The binder covered a surface made mostly of loops on a CPCC family cysteine-rich protein from Pseudonocardia, where exposed phenylalanines, valines and prolines lay among charged side chains. All structures and binding effects described here came from computation rather than measurement.

Target sequence: MSASPCPVCGCLTLRGGPFDVCRVCFWEDDGVRAADVVSVPNRITLAEARANYAAYGACDRRVLHLVRPPLPEERAPAH

Starting binder sequence: PFHLKKGDLKDPKWLKELLEEFTMTLKIIKAALGPGASDEEIDKELSKHFPDEEMLRAGKEYVKELIKKMPENRNYLKYVKNVVDKLIEYLNN

Here is the predicted structure of the unmutated complex.
């Protein structure tokens, strides 16, 4: 397993390479990790995307019809 | 799938919606393919989203470049807009 955790949902969905798209929450990984920096491809901040995911399960309402629950191998270790 | 709808090319609202549909389509393609996809896998995925043969032929190399060569973050939307503008220009020949 070489997938990395998505900064929005925490699922192990990022496969490497720049601008990979998380298949769970549909965040496009442009390398932003600071909470208050606007992500250009996502058009919102990471903090906003995290709040959106917590509220309705997607990084943004525009991708709500595209998201899915994580596969077992995509789930982060239990807390 | 992405369909280049006929509309008023000077209407900023129509143009904005077109750009949003195109960038969303690219996200779906990248989610499906992942990094390192072969040219064959890219072509198969593109045909699902761009069923218009004329449009696919005209824009295919630009779309492949966007999928394979990630632009710098600050230039991403500008680059996508330039590709869409070229596709629109082609269709208005």
């Amino acid at each position: 397993m070489s997938a990395s955790p998505c900064p929005v949902c925490g699922c192990l969905t990022l496969r490497g390479g720049p601008f990979d798209v998380c298949r769970v929450c549909f965040w496009e990984d442009d390398g932003v990790r600071a909470a208050d920096v606007v992500s250009v491809p996502n058009r919102i901040t990471l903090a906003e995307a995290r709040a959106n995911y917590a509220a309705y399960g997607a990084c943004d309402r525009r991708v709500l019809h595209l998201v899915r629950p994580p596969l077992p191998e995509e789930r982060a270790p239990a807390h | 799938p992405f369909h280049l709808k006929k509309g008023d090319l000077k209407d900023p609202k129509w143009l904005k919606e077109l750009l949003e549909e195109f960038t969303m389509t690219l996200k779906i393609i990248k989610a499906a393919l992942g990094p390192g996809a072969s040219d064959e896998e890219i072509d198969k995925e593109l045909s699902k989203h761009f069923p218009d043969e004329e449009m696919l032929r005209a824009g295919k190399e630009y779309v492949k470049e966007l999928i394979k060569k990630m632009p710098e973050n600050r230039n991403y939307l500008k680059y996508v807009k330039n590709v869409v503008d070229k596709l629109i220009e082609y269709l208005n020949n």

The 93-residue minibinder reached this surface through helix 1, helix 4 and nearby loops. Each design was compared with its parent, the best design up to that point. Residues below belong to the binder unless assigned to the target.

## Design 1: Positions 28 and 70

Together, I28Q and M70Q were predicted to be neutral, and the parent was kept. In helix 1, Gln28 rested against target Leu66 as isoleucine had. Loop residue 70 kept target Pro18 but lost target Phe19, a contact that seemed dispensable.

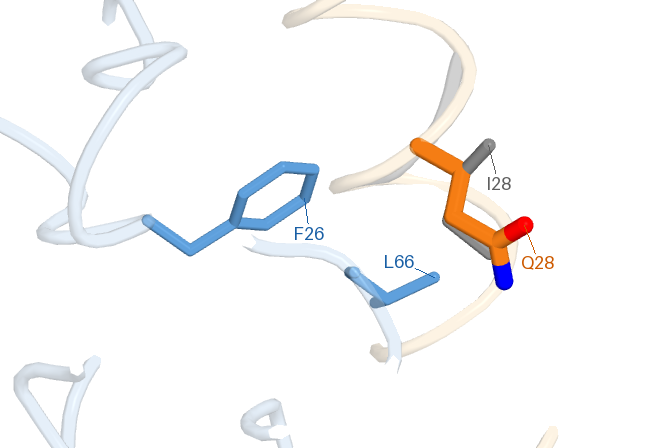
I28Q, with the old side chain gray, the new one orange, and target Phe26 and Leu66 blue. These views use one predicted model apiece and draw its polar contacts as dashes; the description keeps to bonds found in a majority of the models.

## Design 2: Positions 24 and 77

The design with M24W and L77Y underperformed in silico. Trp24 in helix 1 added target Asp60 to methionine's partners, target Arg62 and Val63. Tyr77 in helix 4 reached target Pro41 as well as Val40, while Lys27 lost its hydrogen bond to the backbone of target Phe26. Broader contact was evidently not enough.

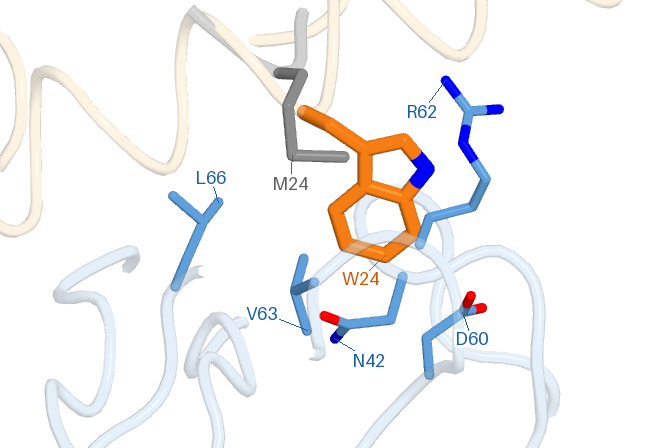
M24W beside target Asp60, Arg62 and Val63.

## Design 3: Position 76

Y76W, in helix 4, had a neutral predicted effect and was not kept. Tyrosine had lain against target Phe19 and Pro41, whereas tryptophan met only the proline. Lys27 again lost its bond to target Phe26, suggesting that this loss alone was tolerable.

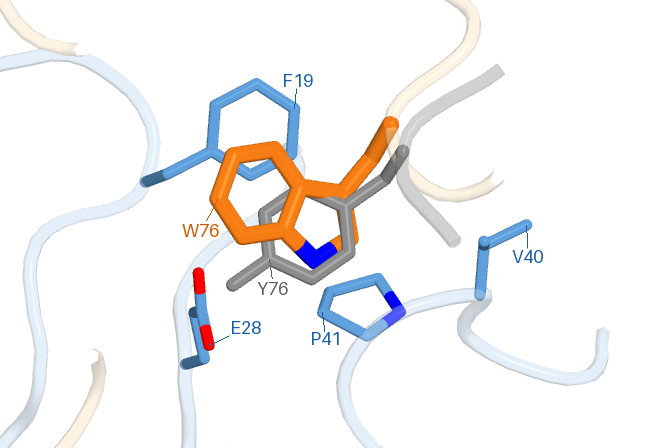
Y76W beside target Phe19 and Pro41.

## Design 4: Position 27

K27D, in helix 1, was predicted to be strongly deleterious. Lysine had stretched across target Val21 and Phe26, hydrogen-bonding to that phenylalanine's backbone and to target Asn42. The variant could not be placed reliably, plausibly because short, negative aspartate lacks lysine's reach and donor group.

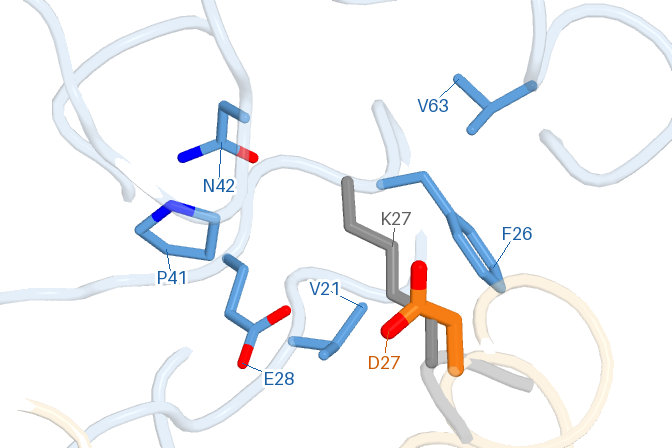
K27D overlaid on the parent's pose, near target Val21, Phe26 and Asn42.

## Design 5: Position 76

With Y76F, the design was expected to be a weaker binder. The ring left target Phe19 and Pro41 and only grazed target Glu28, while Leu77 lost target Val40. Tyrosine's hydroxyl may have helped seat the ring, a role that tryptophan's larger, partly polar ring might also fill.

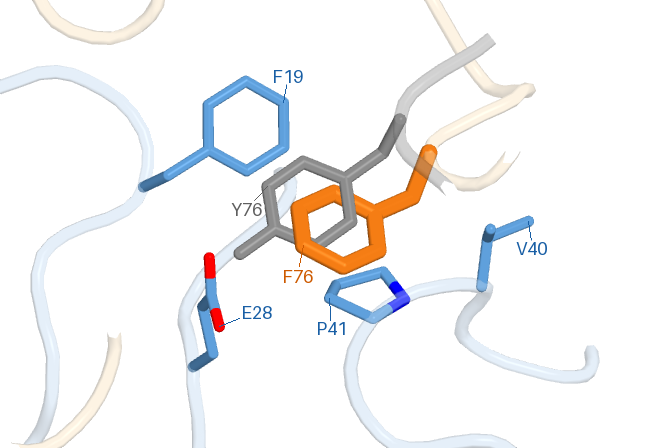
Y76F near target Phe19, Glu28 and Pro41.

## Design 6: Positions 73 and 77

The combination of N73T and L77W outperformed in silico and became the parent. Loop residue 73 kept target Val40 but gave up target Phe19 and a hydrogen bond to target Asp30. Trp77, unlike leucine, had no steady partner.

Elsewhere, Lys30 gained a hydrogen bond to the backbone of target Phe19, Tyr76 reached target Val40 and Tyr79 met target Pro18, although Ala31 lost its backbone bond to target Arg15. The benefit may have been indirect, and neither replacement could be credited alone.

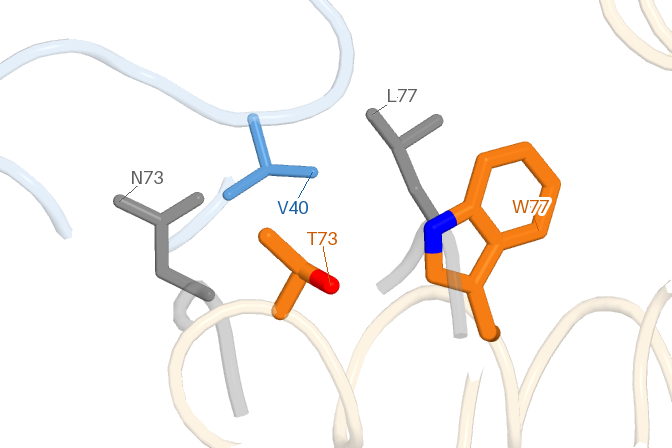
N73T and L77W near target Val40, with the old binder overlaid on the new pose.

## Design 7: Positions 24 and 76

The predicted effect of M24F with Y76F was strongly negative. Met24 had touched target Val63, and Tyr76 target Phe19, Val40 and Pro41, but now no dependable binding arrangement emerged. Y76F had already fared poorly alone and probably contributed.

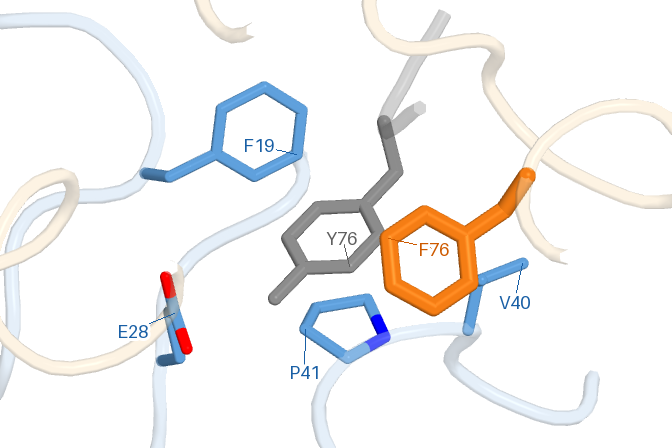
Y76F overlaid on the parent's pose, near target Phe19, Val40 and Pro41.

## Design 8: Positions 59 and 73

G59L with T73N was predicted to be beneficial, and both were carried forward. The restored Asn73 touched target Val40 as threonine had, and residue 59 in helix 3 made no lasting target contact before or after. These contacts did not explain the gain.

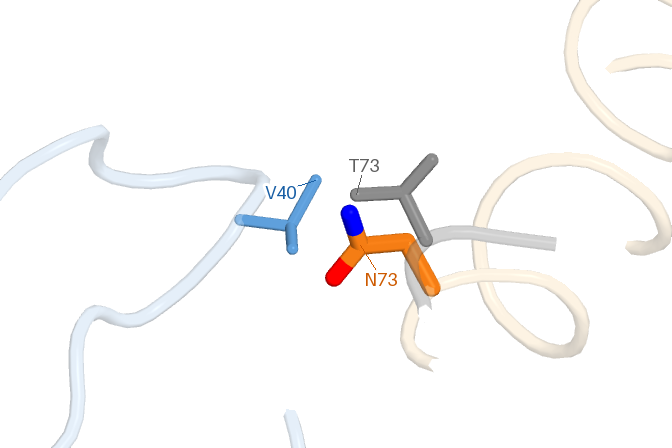
T73N beside target Val40.

## Design 9: Positions 30 and 35

K30A with P35E was expected to give a much weaker binder. In helix 1, Lys30 had formed a salt bridge with target Glu28, leaned on target Val21 and bonded to the backbone of target Phe19. Alanine merely touched that phenylalanine. Loop residue 35 left target Arg15 to brush target Arg23, and the binder shifted, perhaps for want of its lysine anchor.

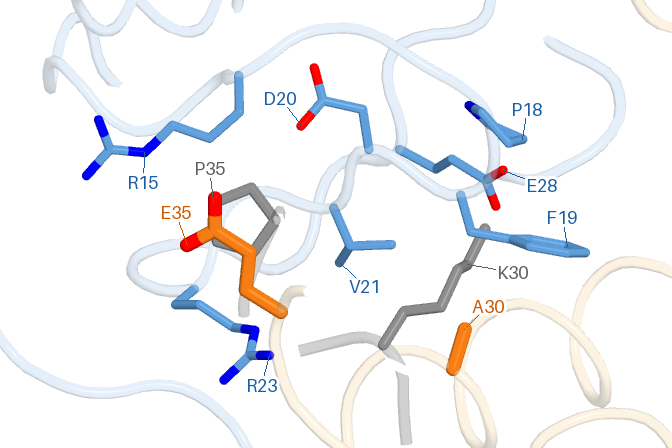
K30A and P35E near target Arg15, Phe19, Arg23 and Glu28.

## Design 10: Position 79

Y79M, in helix 4, had a negative predicted effect. Tyrosine had covered target Pro18 and Phe19, rings that suit an aromatic partner, and methionine held neither. Helix 1 gained some contacts but lost the salt bridge from Glu20 to target Arg43 and the bond from Lys30 to target Phe19.

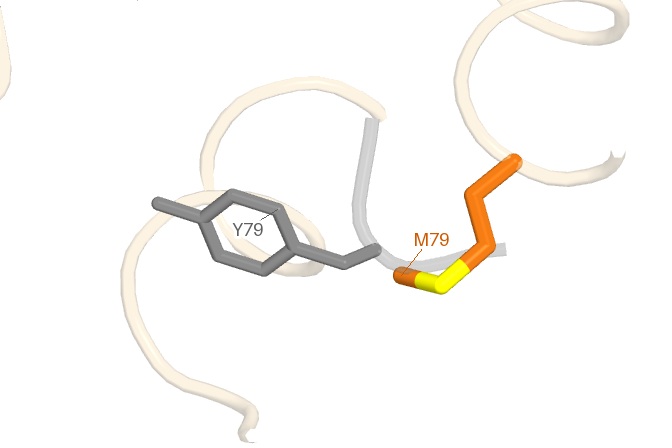
Y79M, with the old binder overlaid on the new pose and no target residue near enough to draw.

## Design 11: Positions 20 and 79

The design carrying E20Y and Y79R underperformed badly in silico. Residue 20 in helix 1 traded its salt bridge for packing against target Pro41, Asn42, Arg43 and Arg62, while Arg79 retained target Pro18 and Phe19. The binder moved and Lys30 lost its partners, so the new packing apparently failed to replace the charge pairs.

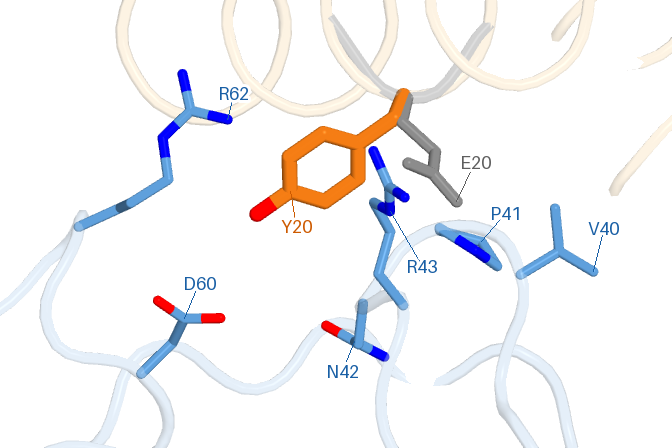
E20Y near target Pro41, Arg43 and Arg62, with the old binder overlaid on the new pose.

## Design 12: Positions 28 and 73

I28F with N73P was predicted to be deleterious. Phe28 stayed on target Leu66, but Pro73 lost asparagine's contact with target Val40, and Glu20 no longer lay against target Arg43. The two replacements' effects could not be separated here.

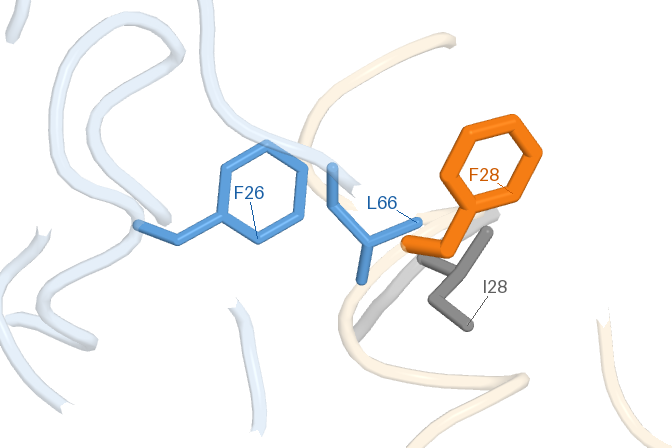
I28F beside target Phe26 and Leu66.

## Design 13: Positions 35 and 79

For P35R with Y79A, the predicted effect was strongly negative. Arg35 lost proline's contact with target Arg15, while Ala79 still met target Pro18 and Phe19 in a shifted pose. Lys30 parted from target Val21 and Glu28, which may have been the costly change.

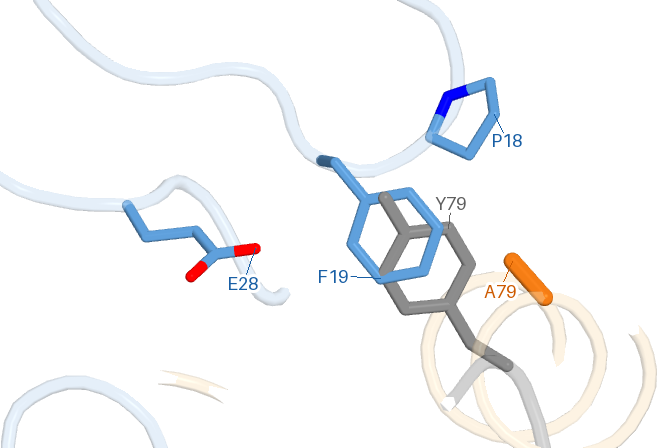
Y79A beside target Pro18 and Phe19.

## Design 14: Positions 75 and 76

N75S and Y76M, both in helix 4, were expected to make a much weaker binder. Residue 75 stayed marginal, grazing target Val40 instead of Phe19. Met76 kept target Val40 but lost target Phe19 and Pro41, probably for lack of a broad ring. Asn73 and Trp77, both on target Val40 in this parent, withdrew.

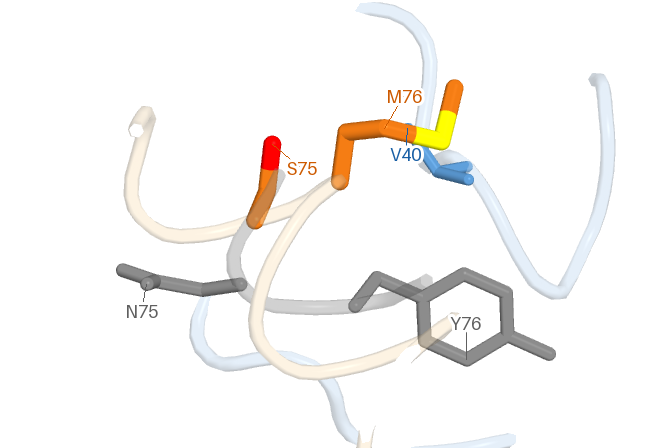
Y76M and N75S near target Val40, with the old binder overlaid on the new pose.

## Design 15: Position 28

Alone, I28F was predicted to be strongly deleterious. The ring reached target Phe26 in addition to Leu66, but Glu20 again stopped resting against target Arg43. Extra bulk may have unsettled helix 1, though the contacts left unclear why the penalty was milder alongside N73P.

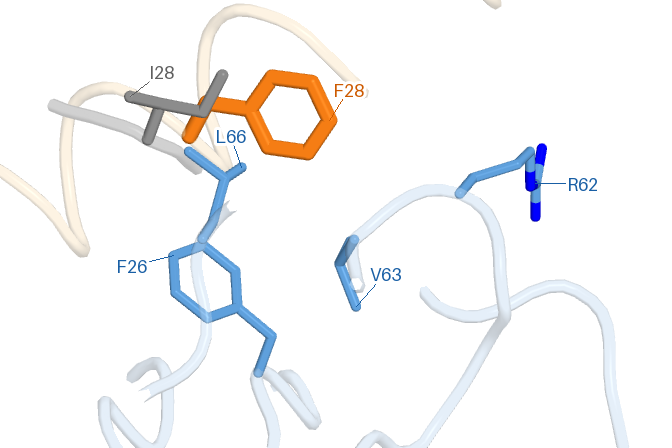
I28F near target Phe26, Val63 and Leu66.

## Design 16: Position 77

The W77L design was expected to be a much stronger binder and became the parent. Leucine touched target Val40 as tryptophan had, but Glu72 now reached target Val37, Asn73 hydrogen-bonded to the backbone of target Val38, and Lys27 met target Glu28. Pro35 left target Arg15. In this background, the smaller side chain may have let the adjoining loop settle closer.

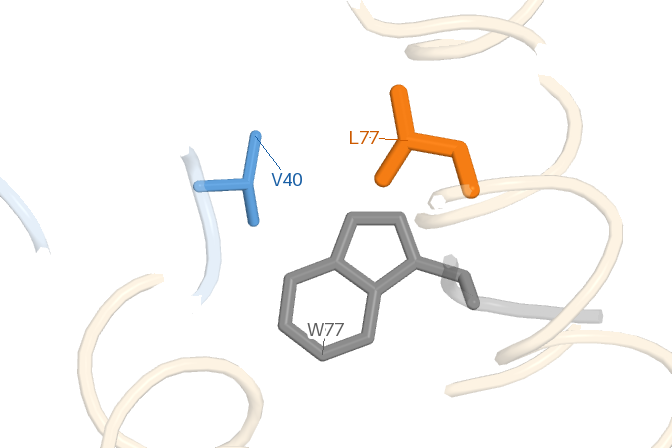
W77L beside target Val40.

## Design 17: Position 76

Y76Q underperformed by a wide margin in silico. Tyrosine had spanned target Phe19, Asp30, Val40 and Pro41. Glutamine kept only the valine and the binder shifted, suggesting that polarity without a ring was insufficient.

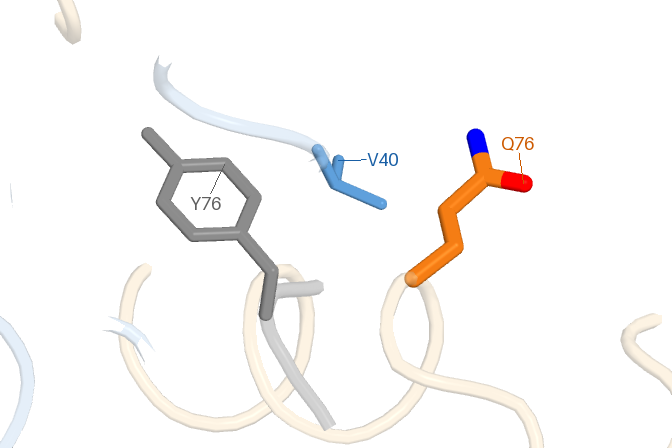
Y76Q near target Val40, with the old binder overlaid on the new pose.

## Design 18: Positions 73 and 79

N73G with Y79W had a strongly negative predicted effect. Gly73 lost target Val38 and Val40, Trp79 lost target Phe19, and Glu72 and Tyr76 shed contacts as the binder moved. A looser loop, an oversized ring or both could have been responsible.

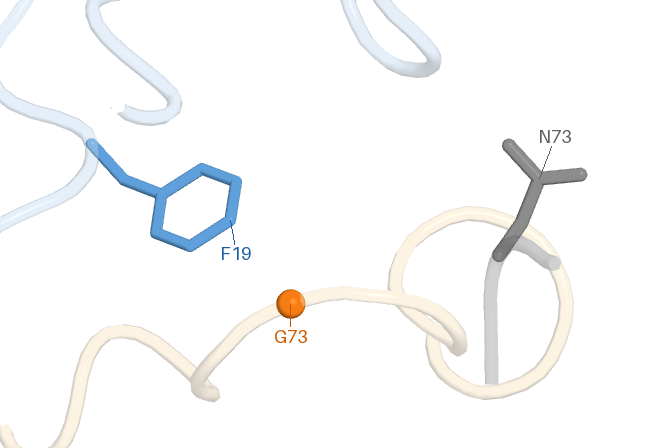
N73G near target Phe19, with the old binder overlaid on the new pose.

## What the predictions favored

Design 16 was the best overall: PFHLKKGDLKDPKWLKELLEEFTMTLKIIKAALGPGASDEEIDKELSKHFPDEEMLRALKEYVKELIKKMPENRNYLKYVKNVVDKLIEYLNN

It was predicted to bind much more strongly than the start. Positions 73 and 77 had both reverted, so G59L alone accounted for the difference. Leu59 had no steady target contact, but leucine favors helices more than glycine does and may have steadied the fold behind the interface.

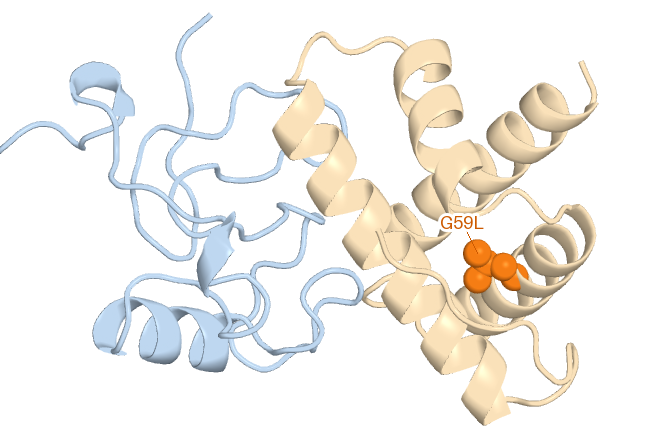
The final complex, with the target pale blue, the binder pale orange and the G59L side chain as orange spheres.

On helix 1, the predictions favored long, positive side chains that combined packing with polar bonds: Lys27 at target Val21, Phe26 and Asn42, and Lys30 at target Phe19, Val21 and Glu28. An acidic Glu20 paired with target Arg43, while Met24, Ile28 and Ala31 supplied nonaromatic packing.

On helix 4 and its preceding loop, they favored Tyr76 across target Phe19, Val40 and Pro41, Tyr79 on target Phe19, and polar Asn73 with aliphatic Leu77 at target Val40. Position 76 appeared to need an aromatic ring with a polar group, since tryptophan was the only tolerated replacement tried.

The predictions disfavored aspartate at 27, phenylalanine at 28 and methionine at 79. On the weaker evidence of paired replacements, they also argued against removing the charges at 20 and 30, placing aromatics at 24, or using glycine or proline at 73.